The starting design was a 112-residue nanobody set against a phage tail assembly protein from Clostridia, or possibly one domain of it. All structures and outcomes described here were computed, and remain plausible but untested predictions. Residues are numbered sequentially along each chain, without an antibody numbering scheme.

Target sequence: MAEVLKLSKPLKIFGANEDIELSELPYDFENMTAKDKINVGKKMKAAGIPTIMEEMDSDYHFYLFAEAVCVADRSISTDDVLRISAKDAQKASNLARSFFFFSLGELSQMMQ

Starting nanobody: EVQLVESGGGLVQAGGSLRLSCVASGIIDDQDFMAWYRQPPGNERDWVATIILGRTEYADSVKGRFTVSRDNAKNTLYLQMNSLEPEDTATYYCWDLNDQIWGQGTLVTVSS

Backbone model:
Amino acid sequence: MAEVLKLSKPLKIFGANEDIELSELPYDFENMTAKDKINVGKKMKAAGIPTIMEEMDSDYHFYLFAEAVCVADRSISTDDVLRISAKDAQKASNLARSFFFFSLGELSQMMQ
Amino acid sequence: EVQLVESGGGLVQAGGSLRLSCVASGIIDDQDFMAWYRQPPGNERDWVATIILGRTEYADSVKGRFTVSRDNAKNTLYLQMNSLEPEDTATYYCWDLNDQIWGQGTLVTVSS
Repeated sequence: MAEVLKLSKPLKIFGANEDIELSELPYDFENMTAKDKINVGKKMKAAGIPTIMEEMDSDYHFYLFAEAVCVADRSISTDDVLRISAKDAQKASNLARSFFFFSLGELSQMMQ
Repeated sequence: EVQLVESGGGLVQAGGSLRLSCVASGIIDDQDFMAWYRQPPGNERDWVATIILGRTEYADSVKGRFTVSRDNAKNTLYLQMNSLEPEDTATYYCWDLNDQIWGQGTLVTVSS
């Protein structure tokens, strides 16, 4: 089931006919496939961002979130998600981290 | 800047209940990782519970006795503590993981 991330600043998506402004992003970690996770690696490699320790790499966690957005709504691209505020991006990375890598207790204790 | 203020602590007999509140000066919502910690006298701060988007997790020592919840309309996080034991005696702190902000704490003393 897709969840939403409410944005602290609206995200403008530029279209061919009209621009769309989003106050929230849908995302779906549950329905991500192995192919989707491979796409994350390809996108990060194409952006020149190496991943070394996936469970500790905040860039990887954010790209996982961005891919989960694409899974939930194919009209939104990773490049679109990369334009959200840094504060919202940190929340997004924590959501991915807590879904894939750490329990809430582990994450809470690591982040304090 | 967001500030967190805990209240509801006090002296209670073993077996009793207390409800702690944590009021935020700014807006908190389901997207904020919020946690309760406690620091027993002379000991380190221990994780108690975390809540995000309706997902909750509890330390083993409080599972089944404590319940974390939030009321976004009041910008308030709650900790319902039931079946209190002397070992629950501590200063209880509210924590906003994303902003890395602590409250000042509220003292809970459980007498036998």

The nanobody lay mainly against the target's C-terminal helices. Phe33 of CDR1 and Ile52 of CDR2 packed on the target's Leu95 and Leu104, while Thr50, Arg55 and Glu57 of CDR2 hydrogen-bonded to the target's Ser108, Ser98 and nearby backbone. CDR3 and several framework aromatics covered the end of the target chain, including Met111 and Gln112. On the other side, the binder's Gln31 reached a target strand at Leu5 and Lys6, and its Asp32 formed a salt bridge with the target's Lys91. This design was the first incumbent, the best design so far, from which each variant was made and against which it was judged.

## Variant 1: L97T and Q100Y

Basically, L97T with Q100Y pushed predicted binding sharply downward. In CDR3, Leu97 had packed on the target's Leu107 and Met111, and Gln100 had hydrogen-bonded to the Met111 backbone. The variant had no reliable pose, so the cost of shortening one side chain could not be separated from that of enlarging the other.

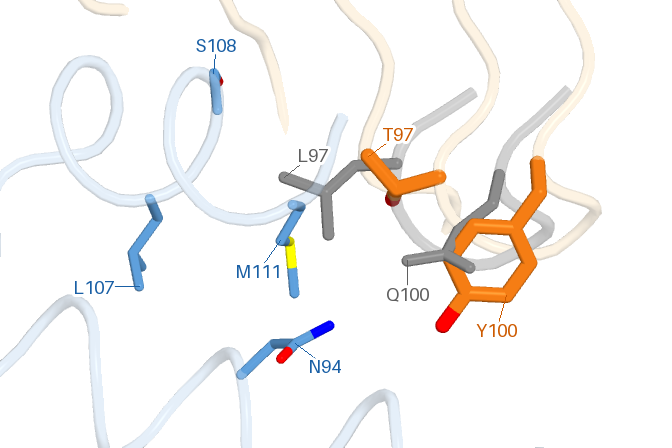
L97T and Q100Y beside the target's Asn94, Leu107, Ser108 and Met111, with old side chains in gray, new ones in orange and target residues in blue. Throughout, dashed lines are the polar contacts of just the one model drawn; the text follows the consensus of the predictions, so the two can differ.

## Variant 2: A35P and N98G

A35P with N98G: a worse binder, by prediction. Ala35 of CDR1 had only grazed the target's Ser108, and Asn98 of CDR3 had rested on the target's Lys91. No dependable complex emerged. Proline can disrupt a strand and glycine can loosen a loop, so either may have disturbed the binder's own shape.

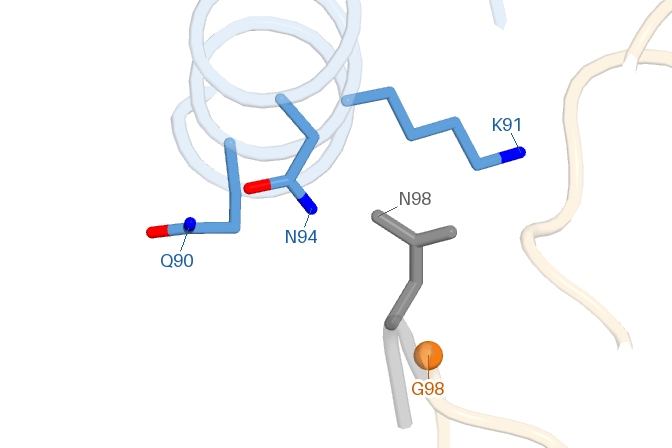
N98G near the target's Gln90, Lys91 and Asn94.

## Variant 3: I52F and L97Q

For I52F with L97Q, the computed call was better. Phe52 kept isoleucine's contacts with the target's Leu95 and Leu104 and extended to Asn94 and Ser98. Gln97 gave up the target's Leu107, stayed on Met111 and added a hydrogen bond to Asn94. The binder's Phe33 also shifted from the target's Asn94, Ser98 and Leu104 toward Ser108 and Met111.

The larger ring plausibly covered the leucine patch more fully, while glutamine suited a site with both polar and nonpolar neighbors. Neither mutation was tested alone, and both were carried into the new incumbent.

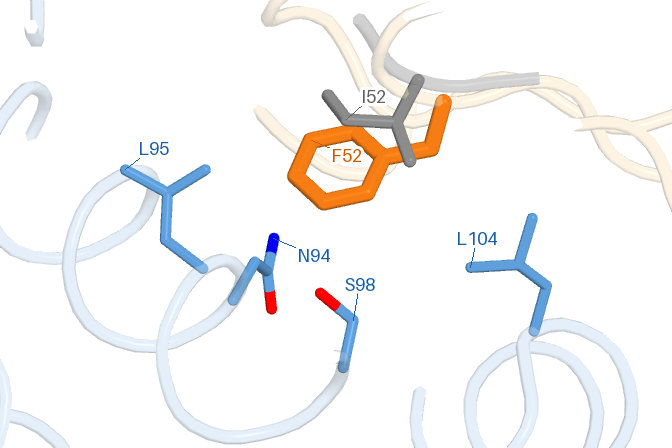
I52F with the target's Asn94, Leu95, Ser98 and Leu104.

## Variant 4: R55P and N98L

For R55P with N98L, the predicted binding verdict was strongly unfavorable. Arg55 of CDR2 had hydrogen-bonded to the target's Ser98 and lain against Leu104, while the binder's Asn98 had touched the target's Lys91. Proline cannot donate that bond, and leucine put a nonpolar group near a charge, but without a credible pose the cause remained uncertain.

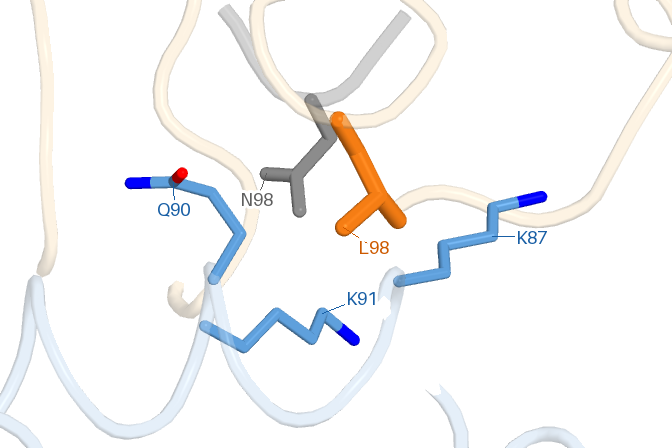
N98L near the target's Lys87, Gln90 and Lys91.

## Variant 5: Q31N

In the Q31N variant, the modelled association with the target was far weaker than in the incumbent. Gln31 had hydrogen-bonded to the target backbone at Val4 and Lys6. Asparagine kept the Lys6 bond and the packing on Leu5 but lost Val4, and the binder's Arg55 and Trp95 lost packing elsewhere. The same amide on a side chain one carbon shorter probably could not engage the strand while the rest of the binder stayed seated.

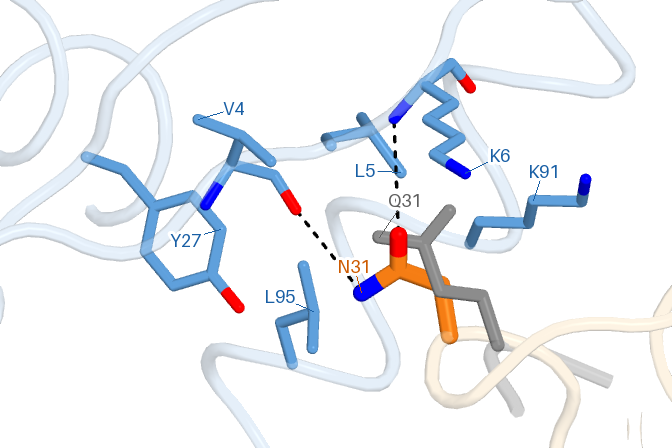
Q31N beside the target's Val4, Leu5 and Lys6.

## Variant 6: Q97K

Basically, Q97K drove expected binding steeply downward. Lysine still packed on the target's Asn94 and Met111, but glutamine's hydrogen bond to Asn94 disappeared, as did the contact of the binder's Phe33 with Met111. A neutral amide, able both to donate and to accept hydrogen bonds, apparently suited this site better than a long cation.

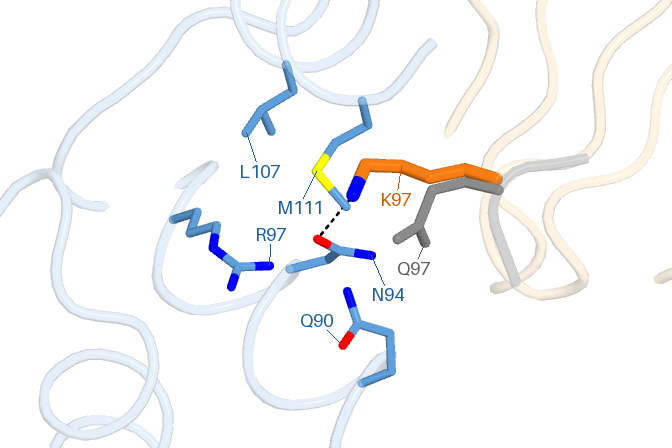
Q97K among the target's Gln90, Asn94, Arg97, Leu107 and Met111.

## Variant 7: F33Y and D99T

F33Y with D99T: a much worse predicted binder. Phe33 had nestled against the target's Leu107, Ser108 and Met111, and Asp99 of CDR3 had formed a salt bridge with the target's Lys87. The variant could not be placed with confidence. Burying a hydroxyl among largely nonpolar neighbors, removing the charge pair, or both could have been responsible.

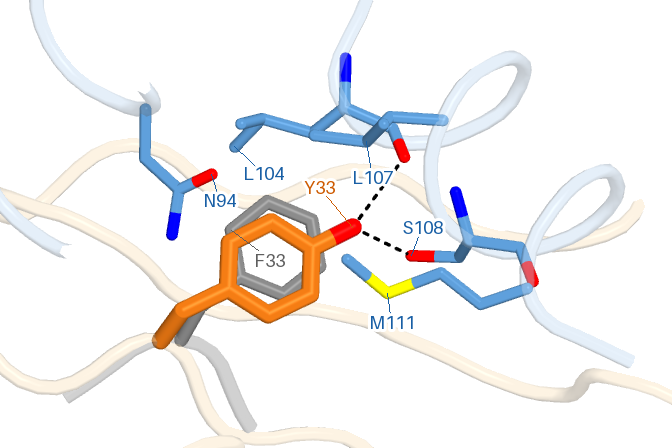
F33Y with the target's Leu104, Leu107, Ser108 and Met111.

## Variant 8: F33M and E57W

For F33M with E57W, the modelled call was far worse. Methionine replaced the rigid ring at position 33 with a flexible chain. Tryptophan replaced a CDR2 carboxylate that had hydrogen-bonded to the target backbone at Leu104 and Gly105, near the start of a helix, where acidic groups are generally well suited. No trustworthy pose remained to show which loss mattered more.

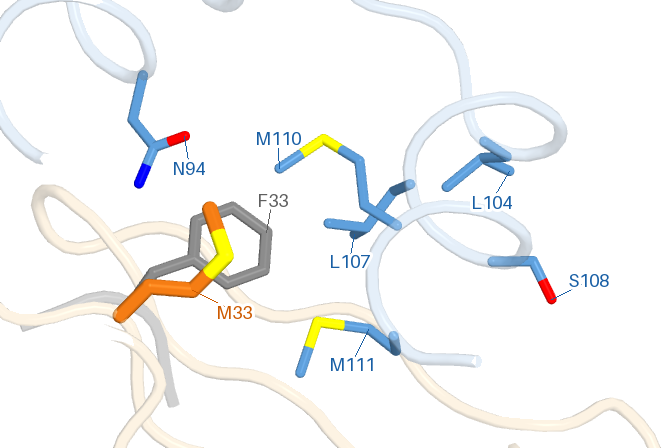
F33M with the target's Leu104, Leu107, Ser108 and Met111.

## Variant 9: D29S and R55A

Looking at D29S with R55A, the computed verdict on binding was unfavorable. Asp29 of CDR1 had only brushed the target's Lys6 and Lys91, and serine made no lasting contact. Ala55 lost arginine's hydrogen bond to the target's Ser98 and scarcely reached Leu104, while the binder's Tyr37 lost its bond to the target's Ser108 backbone. Arg55 had more to lose than Asp29, making its removal the likelier, though unproven, cause.

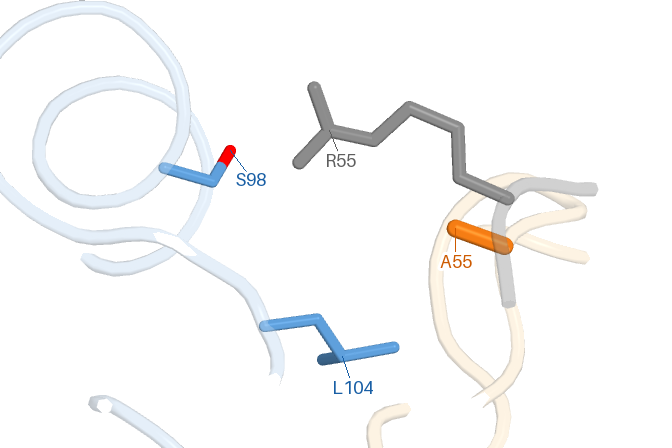
R55A beside the target's Ser98 and Leu104.

## Variant 10: Q31Y

In the Q31Y variant, predicted binding was about as strong as in the incumbent. Tyrosine kept the hydrogen bond to the target's Val4 backbone and lost the one to Lys6, but it bonded to the target's Tyr27 and added packing on Tyr27, Lys91 and Leu95. The binder's Asp29 also gained a salt bridge to Lys91. The exchange seemed roughly even and suggested that position 31 tolerated bulk better than shortening. The incumbent kept Gln31.

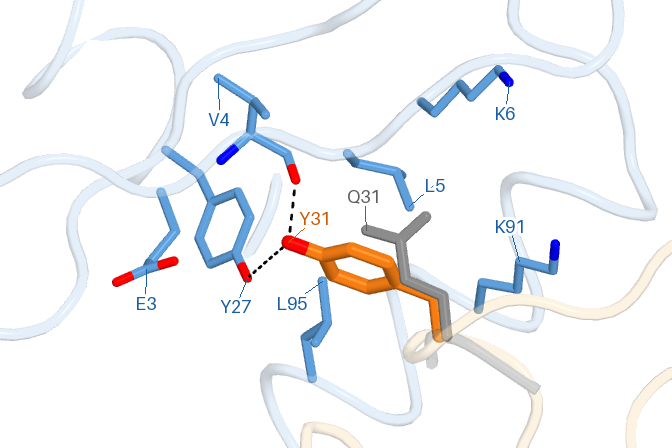
Q31Y among the target's Val4, Leu5, Lys6, Tyr27, Lys91 and Leu95.

## Variant 11: T50F

Basically, T50F sent computed binding a long way down. Thr50 had packed on the target's Leu104 and hydrogen-bonded to Ser108, using both the nonpolar and polar parts of a small side chain. Phenylalanine had no hydroxyl to offer and was probably too large for the space, although no convincing pose was available to confirm a clash.

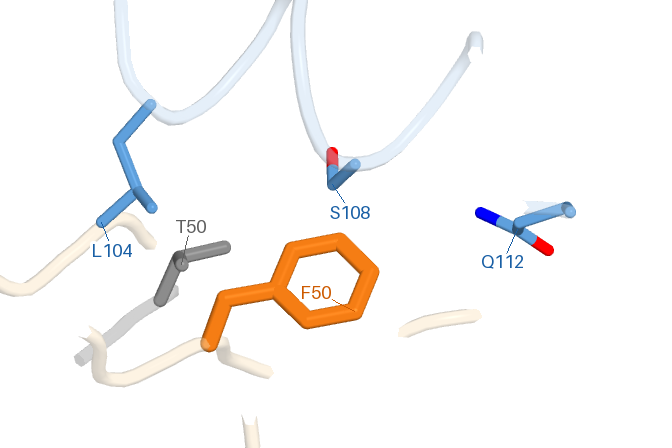
T50F near the target's Leu104, Ser108 and Gln112.

## Variant 12: D29I and Q100N

D29I with Q100N: a better binder, as modelled. Asp29 and Gln100 had been marginal, the latter by now just skimming the target's Gln90, and neither replacement touched the target consistently. Elsewhere, the binder's Asp30 gained a salt bridge with the target's Lys6, Phe33 regained Leu104 and Phe52 reached Lys91, while some contacts with target serines faded. Any benefit was presumably indirect, and the contacts did not show which mutation supplied it. Both passed into the new incumbent.

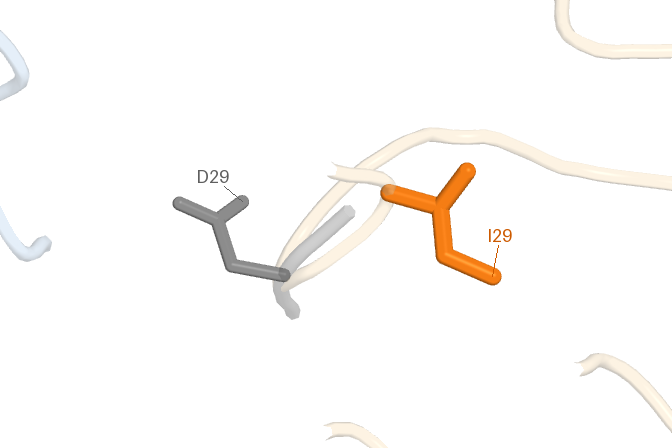
D29I, with the old binder laid onto the new pose and no target residue close enough to be drawn.

## Variant 13: Q31N on the updated incumbent

For Q31N in this background, the predicted call was far worse. Gln31 had been packing on the target's Lys6 and hydrogen-bonding to its backbone, and the asparagine variant found no secure pose. Because this incumbent already lacked the bond to the target's Val4, insufficient reach in general explained both Q31N results better than the loss of that particular bond.

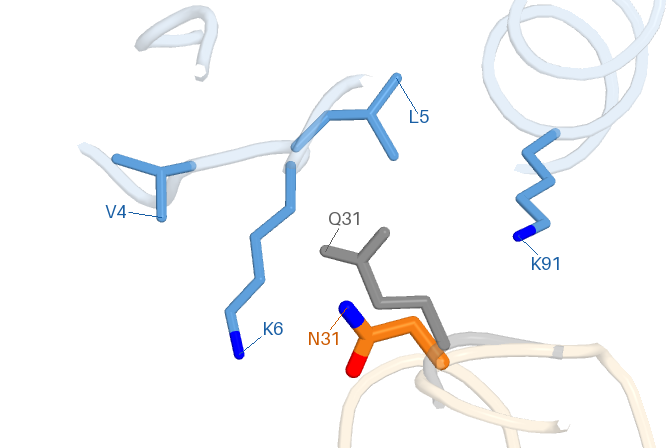
Q31N laid onto the earlier design's pose, beside the target's Val4, Leu5, Lys6 and Lys91.

## Variant 14: L53A

For L53A, the expected binding verdict was favorable. Leu53 of CDR2 had packed on the target's Leu95, which alanine hardly touched. The binder's Gln31 recovered its hydrogen bond to the target's Val4 backbone, while Phe33 let go of Leu104. Trimming the leucine may have relieved crowding and let CDR1 settle against the strand. This variant became the incumbent.

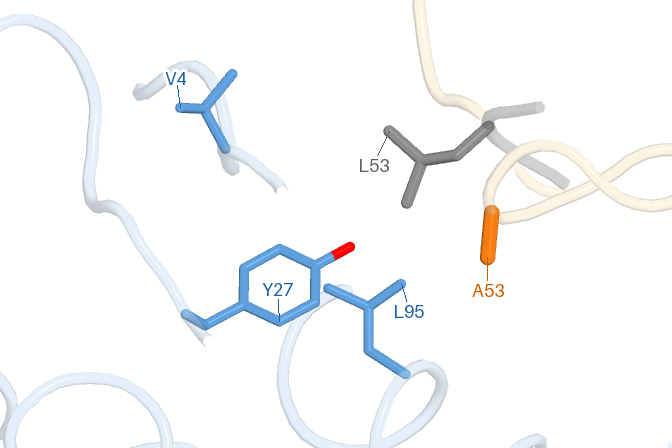
L53A near the target's Val4, Tyr27 and Leu95.

## Variant 15: F52W and T56S

In the variant with F52W and T56S, modelled binding was much weaker than in the incumbent. Phe52 had spanned the target's Lys91, Asn94, Leu95, Ser98 and Leu104, whereas its CDR2 neighbor Thr56 made only glancing contact with Leu104. No reliable complex was obtained. An oversized indole was the more obvious suspect, but its effect was not isolated.

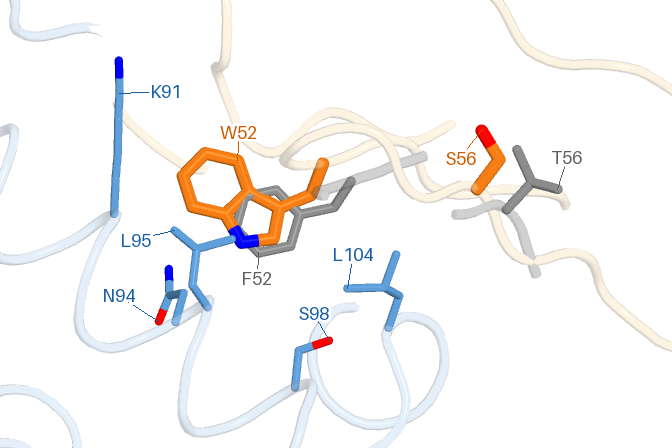
F52W and T56S with the target's Lys91, Asn94, Leu95, Ser98 and Leu104.

## Variant 16: D30T and F52L

Basically, D30T with F52L moved predicted binding downward. Thr30 lost aspartate's salt bridge to the target's Lys6. Leu52 held the target's Asn94, Leu95 and Leu104 but no longer reached Lys91 or Ser98. Both the lost charge pair and the smaller packing surface could have contributed.

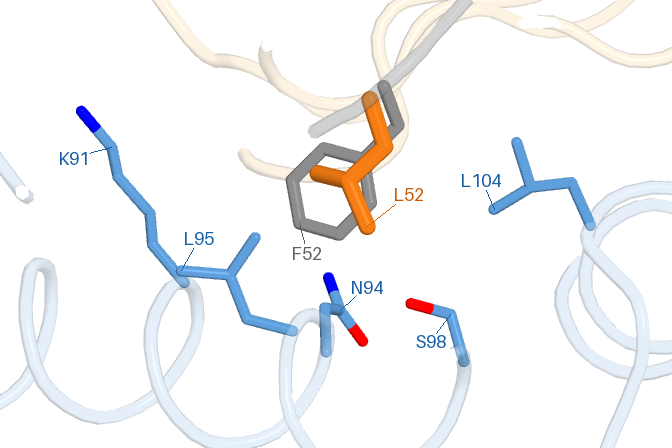
F52L with the target's Lys91, Asn94, Leu95, Ser98 and Leu104.

## The resulting design

The best design overall was variant 14, which carried D29I, I52F, L53A, L97Q and Q100N. It was predicted to bind far better than the starting nanobody, with a confidently modelled interface.

Final nanobody: EVQLVESGGGLVQAGGSLRLSCVASGIIIDQDFMAWYRQPPGNERDWVATIFAGRTEYADSVKGRFTVSRDNAKNTLYLQMNSLEPEDTATYYCWDQNDNIWGQGTLVTVSS

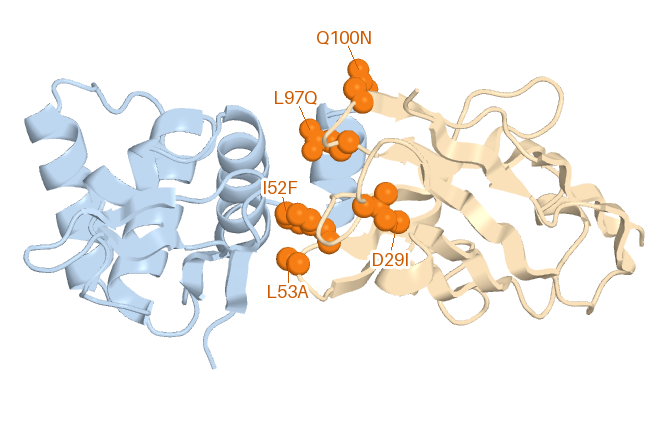
The whole final complex, with the target in pale blue, the binder in pale orange and the side chains that differ from the start as orange spheres.

The predictions favored a binder that covered the target's nonpolar helical surface with closely fitting rings: Phe52 over Leu95 and Leu104, and Phe33 against Leu107 and Met111. Support for both came from paired mutations. The binder's Tyr37, Trp47, Trp95 and Trp102 covered the target's last helix and chain end, but were never varied.

Around this core, the predictions favored polar side chains of the right length. The clearest evidence was for a long residue at binder position 31 (glutamine, or about equally tyrosine) reaching the target's strand, a neutral amide at 97 facing the target's Asn94, and a small threonine at 50 beside the target's Ser108. Alanine was preferred to leucine at binder position 53. Less directly, the results supported keeping the binder's Arg55 on the target's Ser98, Glu57 on the Leu104 and Gly105 backbone, and Asp30 and Asp99 opposite Lys6 and Lys87, alongside the untested pairing of Asp32 with Lys91.

The substitutions most clearly disfavored in the binder were asparagine at 31, lysine at 97 and phenylalanine at 50. With less certainty, the predictions also argued against introducing proline at 35 or 55, replacing either core phenylalanine, or removing the acidic groups that met the target's lysines in salt bridges.